Student: The target is a DUF3903 domain-containing protein from Bacillus: MIHRYEIEFSIMYGGKVTNLQSTIIPASSLEEANEKLQSEVKRRLGTCRVKIDTASLCSSEDGRYIIEPK

The starting antibody Fv, with each chain numbered sequentially, is: VH: EVQLVESGGGLVQPGGSLRLSCAASGFYLAFNVIHWVRQAPGKGLEWVASINTLTGSTYYADSVKGRFTISADTSKNTAYLQMNSLRAEDTAVYYCARFGGSVSGKTKTYWGQGTLVTVSS VL: DIQMTQSPSSLSASVGDRVTITCRASQSIYNYLAWYQQKPGKAPKLLIYSASKLESGVPSRFSGSRSGTDFTLTISSLQPEDFATYYCQQSLSTLRTFGQGTKVEIK

Folding the sequences together gives this model.
Amino acid sequence: MIHRYEIEFSIMYGGKVTNLQSTIIPASSLEEANEKLQSEVKRRLGTCRVKIDTASLCSSEDGRYIIEPK
Amino acid sequence: EVQLVESGGGLVQPGGSLRLSCAASGFYLAFNVIHWVRQAPGKGLEWVASINTLTGSTYYADSVKGRFTISADTSKNTAYLQMNSLRAEDTAVYYCARFGGSVSGKTKTYWGQGTLVTVSS
Amino acid sequence: DIQMTQSPSSLSASVGDRVTITCRASQSIYNYLAWYQQKPGKAPKLLIYSASKLESGVPSRFSGSRSGTDFTLTISSLQPEDFATYYCQQSLSTLRTFGQGTKVEIK
Repeated sequence: MIHRYEIEFSIMYGGKVTNLQSTIIPASSLEEANEKLQSEVKRRLGTCRVKIDTASLCSSEDGRYIIEPK
Repeated sequence: EVQLVESGGGLVQPGGSLRLSCAASGFYLAFNVIHWVRQAPGKGLEWVASINTLTGSTYYADSVKGRFTISADTSKNTAYLQMNSLRAEDTAVYYCARFGGSVSGKTKTYWGQGTLVTVSS
Repeated sequence: DIQMTQSPSSLSASVGDRVTITCRASQSIYNYLAWYQQKPGKAPKLLIYSASKLESGVPSRFSGSRSGTDFTLTISSLQPEDFATYYCQQSLSTLRTFGQGTKVEIK
């Protein structure tokens, strides 16, 4: 079952930290969404650190669940 | 500092083509969702197209499907809107935008200043 | 497709008035609604995100609320700088559709 995850993150690359940015990742779980994001950023930029600030799953009438990344 | 700068607008005849550019600075255009929104003179805002540069997915308003193509060159940190088969109703200021996330408000929304496209019959 | 029906299309008001603008979504969009202010010749400015959350730097006289698929922007005491056009935008999907706008003019 595929859900939509909105992830806010920054990237440490070349001694700089990017402004916070967000993307939407289709995935079956938050863990998979995080893995997809990390893998794709590292594939395109090489050695870097991805700092996830917030993640949410689009769900329920009450809006999103905020999921604290570790 | 985050900036989006549109360019490539101008005067074109019906049936003609233009390519708009949206140059980004202060963030990596890769890994984002970038949007084009237009506004005809004296009219409201109309979403035109979007690209998720992480997944490659593209999305279009019905009014432009088959005529417009959104793309990105992440090595140039630039998004594009290729506009073909232009019509008078495509006359508008074209904005590019990055919309913020809806959860925390920490990811900010940015708009460019717009570029004018005039399609005169 | 998600249609956003905004009303009224225009209104006239005086400084100090309470102004209310309504936007209805054609289907549930939860809290994924934003409000923008636009002045002539300028790009839109975000006021409210997530239906009711105030963007930083936006005066507290602006507020947003939701009841089902009905969304409301309220300006509690209109100021001279608030004469502008206001748009709602659904942010549930990548297809970021807008309402048709509400022009707020000086009475």

Tutor: All structures and binding effects here are computed predictions, untested by experiment.

Student: What happens with H:Phe31→Asp, H:Thr55→Ser and H:Arg98→Lys in the heavy chain, plus L:Leu92→Phe in the light?

Tutor: They are predicted to impair binding severely, and no reliable complex emerges. H:Phe31 originally nestles among Phe9, Ile11, Val41, Arg44 and Leu45 of the target, whose residues take no prefix. Aspartate probably suits that largely hydrophobic patch poorly, though the other edits may contribute.

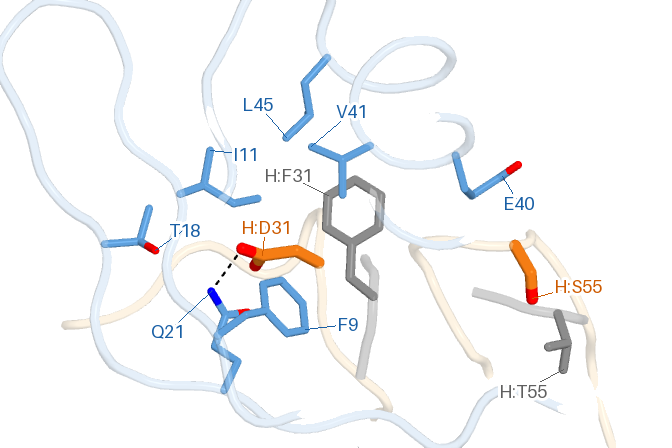
H:Phe31→Asp and H:Thr55→Ser with target Phe9, Ile11, Val41 and Leu45, showing old side chains in gray, new in orange and target residues in blue. Here and below, any dashes link polar atoms that lie close in one sampled model; only those that persist from model to model count as bonds in the text.

Student: And H:Tyr28→Ile, H:Thr55→Val and L:Leu92→Tyr?

Tutor: These are predicted to improve binding, and this design becomes the parent sequence. H:Ile28 keeps Leu45 but loses Thr18. H:Val55 replaces a hydroxyl with a methyl and settles against nonpolar Ile25 and Pro26. Where leucine only grazed Arg4, L:Tyr92 hydrogen-bonds to the backbone of Ser60, Glu61 and Asp62. Either gain could matter.

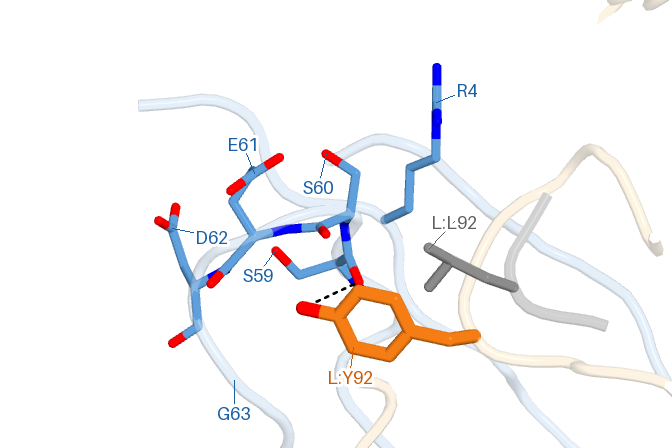
L:Leu92→Tyr with target Arg4 and Ser59 through Gly63.

Student: What about H:Ile28→His, H:Asn52→Gln, H:Tyr59→Glu and L:Asn31→Tyr?

Tutor: This set is predicted to diminish binding sharply. H:His28 still touches Leu45, H:Gln52 preserves the hydrogen bonds to Thr23 and the Ile24 backbone, and the other two make no lasting contact. Elsewhere, H:Val55 loses Ile25 and H:Thr107 loses contacts with Glu8, so the harm may be indirect.

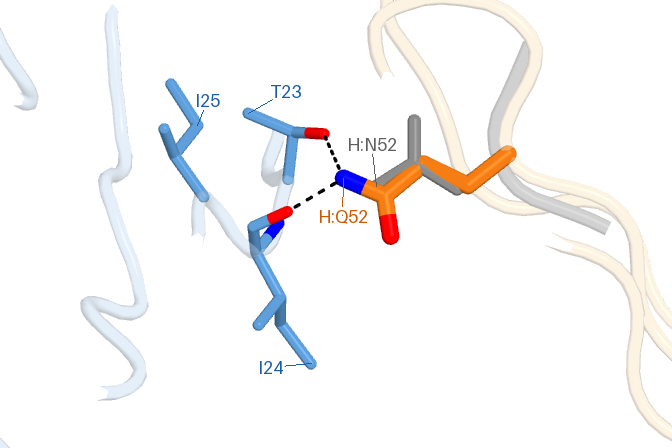
H:Asn52→Gln with target Thr23, Ile24 and Ile25.

Student: How do H:Ile28→Phe, H:Arg98→Phe and H:Lys106→Ile fare?

Tutor: They are predicted to impair binding greatly, leaving the antibody's placement uncertain. Isoleucine cannot reproduce the salt bridge from H:Lys106 to Asp53. That is one plausible cost, but it cannot be separated from the two new rings.

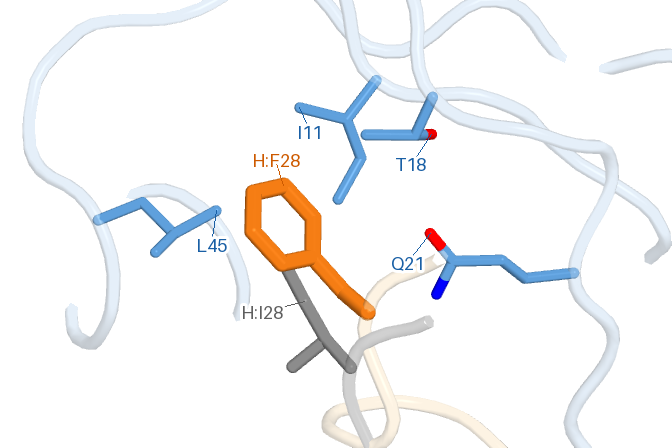
H:Ile28→Phe with target Ile11, Thr18, Gln21 and Leu45.

Student: Suppose the edits are H:Leu54→Val, H:Val103→Ser and L:Arg96→Met?

Tutor: Predicted binding is much diminished. H:Val54 still meets Ile25 and Glu40, but the small, polar H:Ser103 gives up valine's hydrophobic contact with Ile66, which may matter. L:Met96 loses a faint contact with Glu6.

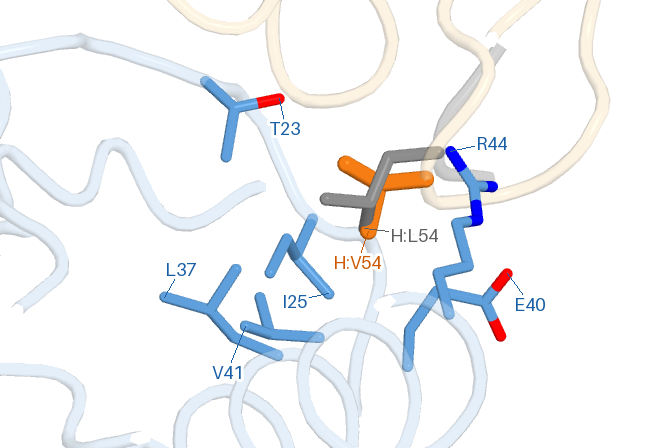
H:Leu54→Val with target Thr23, Ile25 and Glu40.

Student: What of H:Gly101→Arg, H:Ser102→Arg, L:Tyr30→Phe and L:Thr94→Val?

Tutor: Together they are predicted to impair binding substantially. Both arginines form salt bridges with Glu6, and H:Arg101 also pairs with Glu8. However, the antibody shifts, and the light-chain edits lose packing against Gly63 and Arg4. Matching charges apparently cannot offset the other changes.

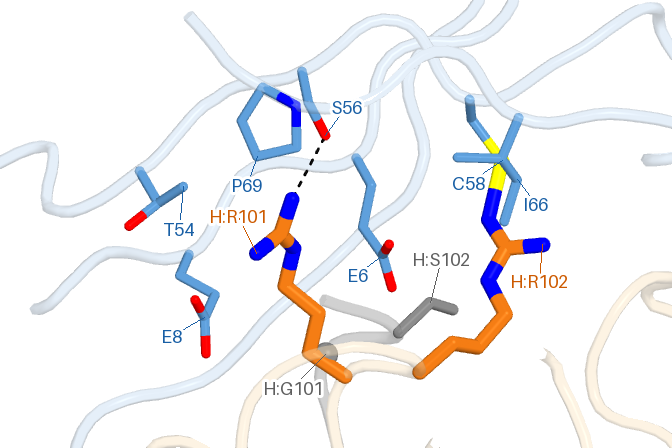
H:Gly101→Arg and H:Ser102→Arg with target Glu6, Glu8 and Ser56.

Student: And H:Phe31→Tyr, H:Val55→Leu, H:Lys106→Arg and L:Thr94→Asp?

Tutor: These are predicted to diminish binding greatly. H:Tyr31 stays in the hydrophobic patch and H:Arg106 still pairs with Asp53. But the antibody moves, H:Leu55 only skims Ile25 and Pro26, and L:Asp94 scarcely reaches Arg4. Leucine may fit less snugly than compact valine.

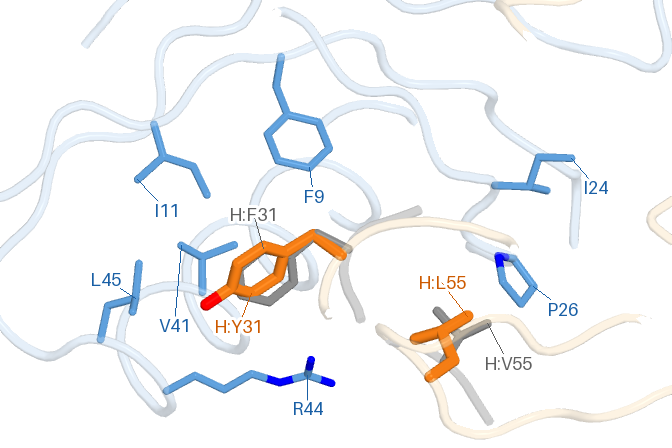
H:Phe31→Tyr and H:Val55→Leu with target Phe9, Ile11, Pro26 and Leu45.

Student: What follows from H:Ala30→Val, H:Asn52→Tyr, L:Tyr32→Phe and L:Tyr92→Leu?

Tutor: Binding is predicted to be badly impaired. H:Val30 gains packing against Arg44, but H:Tyr52 trades asparagine's hydrogen bonds for contact with Ile24. L:Phe32 loses Arg64, and L:Leu92, lacking a hydroxyl, forfeits the bonds to the Ser60–Asp62 backbone. Added packing seems a poor exchange for those bonds.

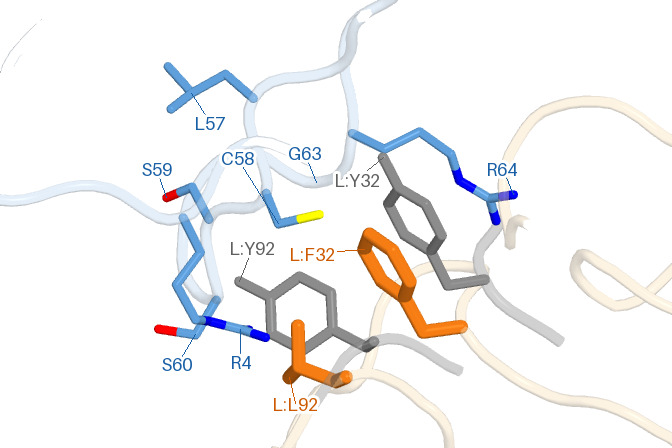
L:Tyr92→Leu and L:Tyr32→Phe with target Ser59, Ser60 and Arg64.

Student: How about H:Asn52→Phe, H:Gly101→Thr, L:Tyr30→Gln and L:Tyr32→Met?

Tutor: The combination is predicted to diminish binding steeply. H:Thr101 gains a hydrogen bond to Glu8, L:Gln30 gains one to the Ser60 backbone, and L:Met32 touches Cys58 instead of Arg64. Yet H:Phe52 cannot supply asparagine's bonds to the target strand, a possible cause.

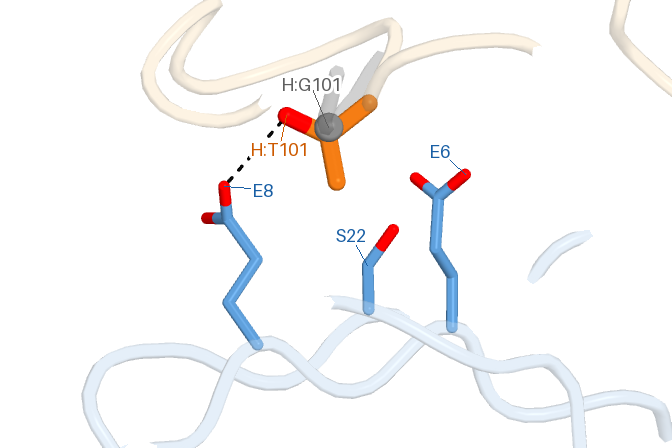
H:Gly101→Thr with target Glu6, Glu8 and Ser22.

Student: And H:Gly100→Val, H:Ser104→Glu, L:Tyr32→Thr and L:Arg96→Ala?

Tutor: They are predicted to impair binding heavily. H:Glu104 touches Thr54 but loses serine's bond to Glu8, L:Thr32 loses Arg64, and the other two make no stable contact. Adding a negative charge and removing a positive one near Glu6 and Glu8 is probably unfavorable.

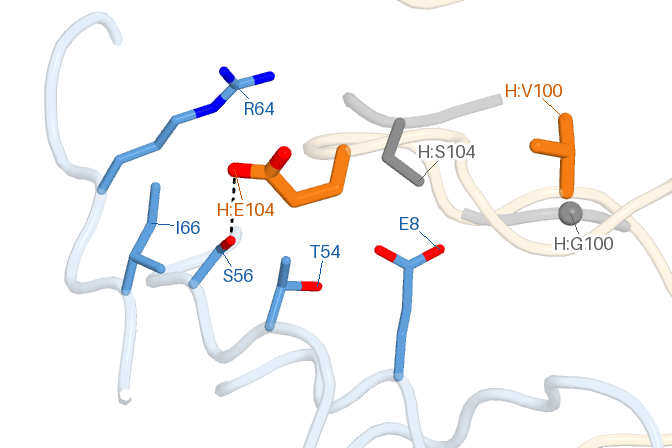
H:Ser104→Glu and H:Gly100→Val with target Glu8, Thr54 and Ser56.

Student: What do H:Ile28→Leu, H:Ala30→Gly, H:Asn52→Met and H:Gly101→Ser do?

Tutor: Predicted binding diminishes sharply. H:Gly30 makes a backbone bond to Arg44 and H:Ser101 meets Glu8, but H:Leu28 loosens from Leu45. H:Met52 lies against Ile24 and Pro26 without asparagine's hydrogen bonds. Every design replacing H:Asn52, even with glutamine, also loses the contact between H:Val55 and Ile25, suggesting that size matters alongside polarity.

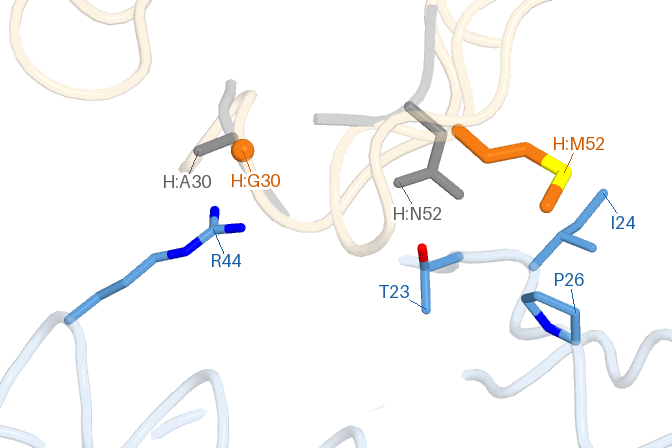
H:Asn52→Met and H:Ala30→Gly with target Thr23, Ile24, Pro26 and Arg44.

Student: What about H:Ile28→Tyr, H:Thr53→Gln and H:Val55→Thr?

Tutor: This trio is predicted to impair binding severely. H:Tyr28 touches Thr18 instead of Leu45, and H:Gln53 keeps the backbone bond to Arg44. Polar H:Thr55 loses the packing against Ile25 and Pro26, consistent with a preference for valine.

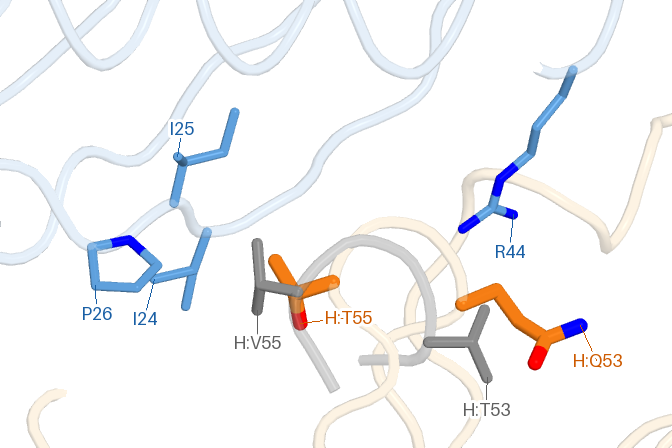
H:Val55→Thr and H:Thr53→Gln with target Ile25, Pro26 and Arg44.

Student: And H:Gly100→Pro, H:Val103→Gly, H:Lys106→Arg and L:Tyr92→Asn?

Tutor: They are predicted to diminish binding, though less drastically. H:Pro100 just brushes Glu6, as glycine did. H:Gly103 has no side chain to rest on Ile66, and H:Arg106 keeps Asp53 but loses Leu20. L:Asn92 lacks tyrosine's bonds to the target backbone, perhaps for want of reach.

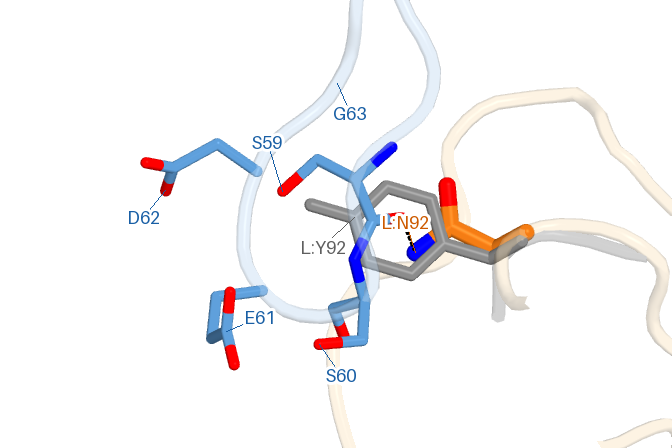
L:Tyr92→Asn with target Ser59 through Gly63.

Student: How do H:Val33→Ile, H:Ile34→Met, H:Ser102→Ile and L:Thr94→Ser fare?

Tutor: They are predicted to boost binding, and all four enter the parent sequence. The longer H:Ile33 now rests against Ile24. H:Ile102 gives up serine's side-chain bond to Glu6, keeps the backbone bond and adds packing against Cys58. H:Met34 has no persistent target contact, and L:Ser94 loses Arg4. The added hydrophobic contacts plausibly explain the gain.

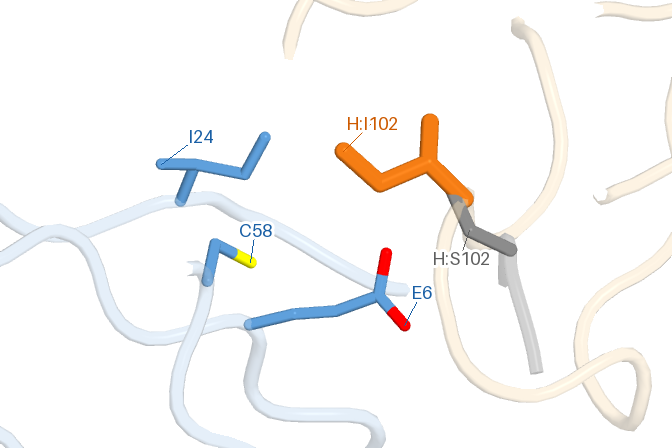
H:Ser102→Ile with target Glu6, Ile24 and Cys58.

Student: What happens with H:Gly56→Asp, H:Gly101→Ser, H:Ser104→His and L:Glu55→Gln?

Tutor: These are predicted to improve binding and join the parent sequence. Where glycine hardly touched, H:Ser101 presses against Glu6 and Glu8 and hydrogen-bonds to the latter. H:His104 exchanges bonds to those glutamates for one to Ser56 and packing against Thr54. H:Asp56 and L:Gln55 make no lasting contact. Since H:Ser101 also appears in an unfavorable design, it cannot take sole credit.

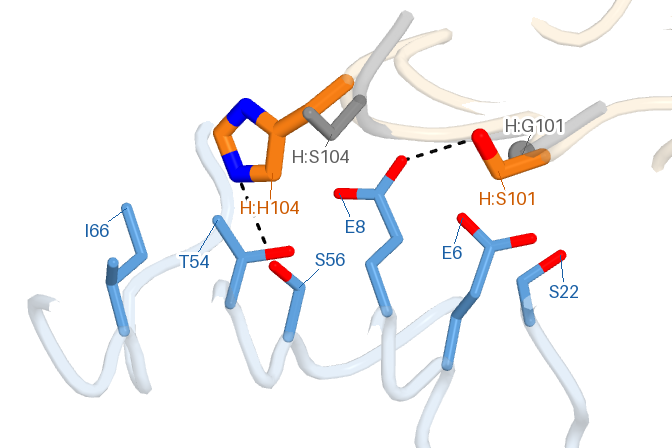
H:Ser104→His and H:Gly101→Ser with target Glu6, Glu8, Thr54 and Ser56.

Student: Which design is best overall?

Tutor: That last one, whose accumulated edits are predicted to boost binding greatly over the start: VH: EVQLVESGGGLVQPGGSLRLSCAASGFILAFNIMHWVRQAPGKGLEWVASINTLVDSTYYADSVKGRFTISADTSKNTAYLQMNSLRAEDTAVYYCARFGSIVHGKTKTYWGQGTLVTVSS VL: DIQMTQSPSSLSASVGDRVTITCRASQSIYNYLAWYQQKPGKAPKLLIYSASKLQSGVPSRFSGSRSGTDFTLTISSLQPEDFATYYCQQSYSSLRTFGQGTKVEIK

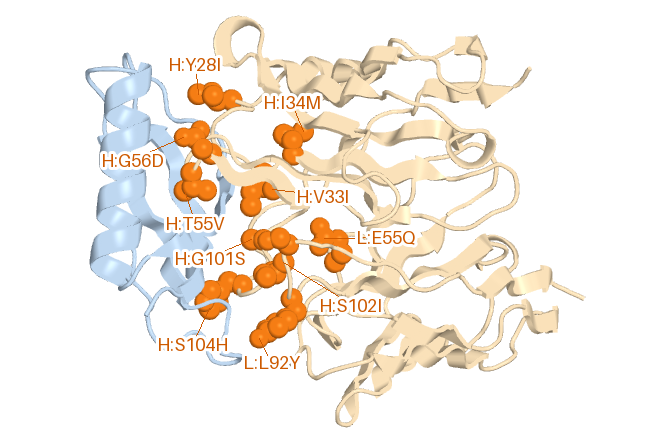
The final complex, with the target pale blue, the binder pale orange and side chains differing from the start as orange spheres.

Student: So what does this target want from a binder?

Tutor: The edits come in groups, so individual preferences are inferences. The predictions favor aromatic H:Phe31 against Ile11, Val41, Arg44 and Leu45. Along the Thr23–Pro26 strand, they favor aliphatic H:Ile33, H:Leu54 and H:Val55 around the short, hydrogen-bonding H:Asn52.

At Glu6 and Glu8, they favor small, polar H:Ser101 and backbone bonds from hydrophobic H:Ile102 and H:Val103. Nearby, H:His104 bonds to Ser56 and positive H:Lys106 pairs with Asp53. The light chain contributes L:Tyr32 against Cys58, and L:Tyr92, though its final contact is a backbone bond to Arg4, leaving its side chain's role uncertain.

The predictions argue against a charge at H:31, larger residues at H:52, paired arginines at H:101 and H:102, an acid at H:104, and stripping hydrophobic contact from H:55 or H:103.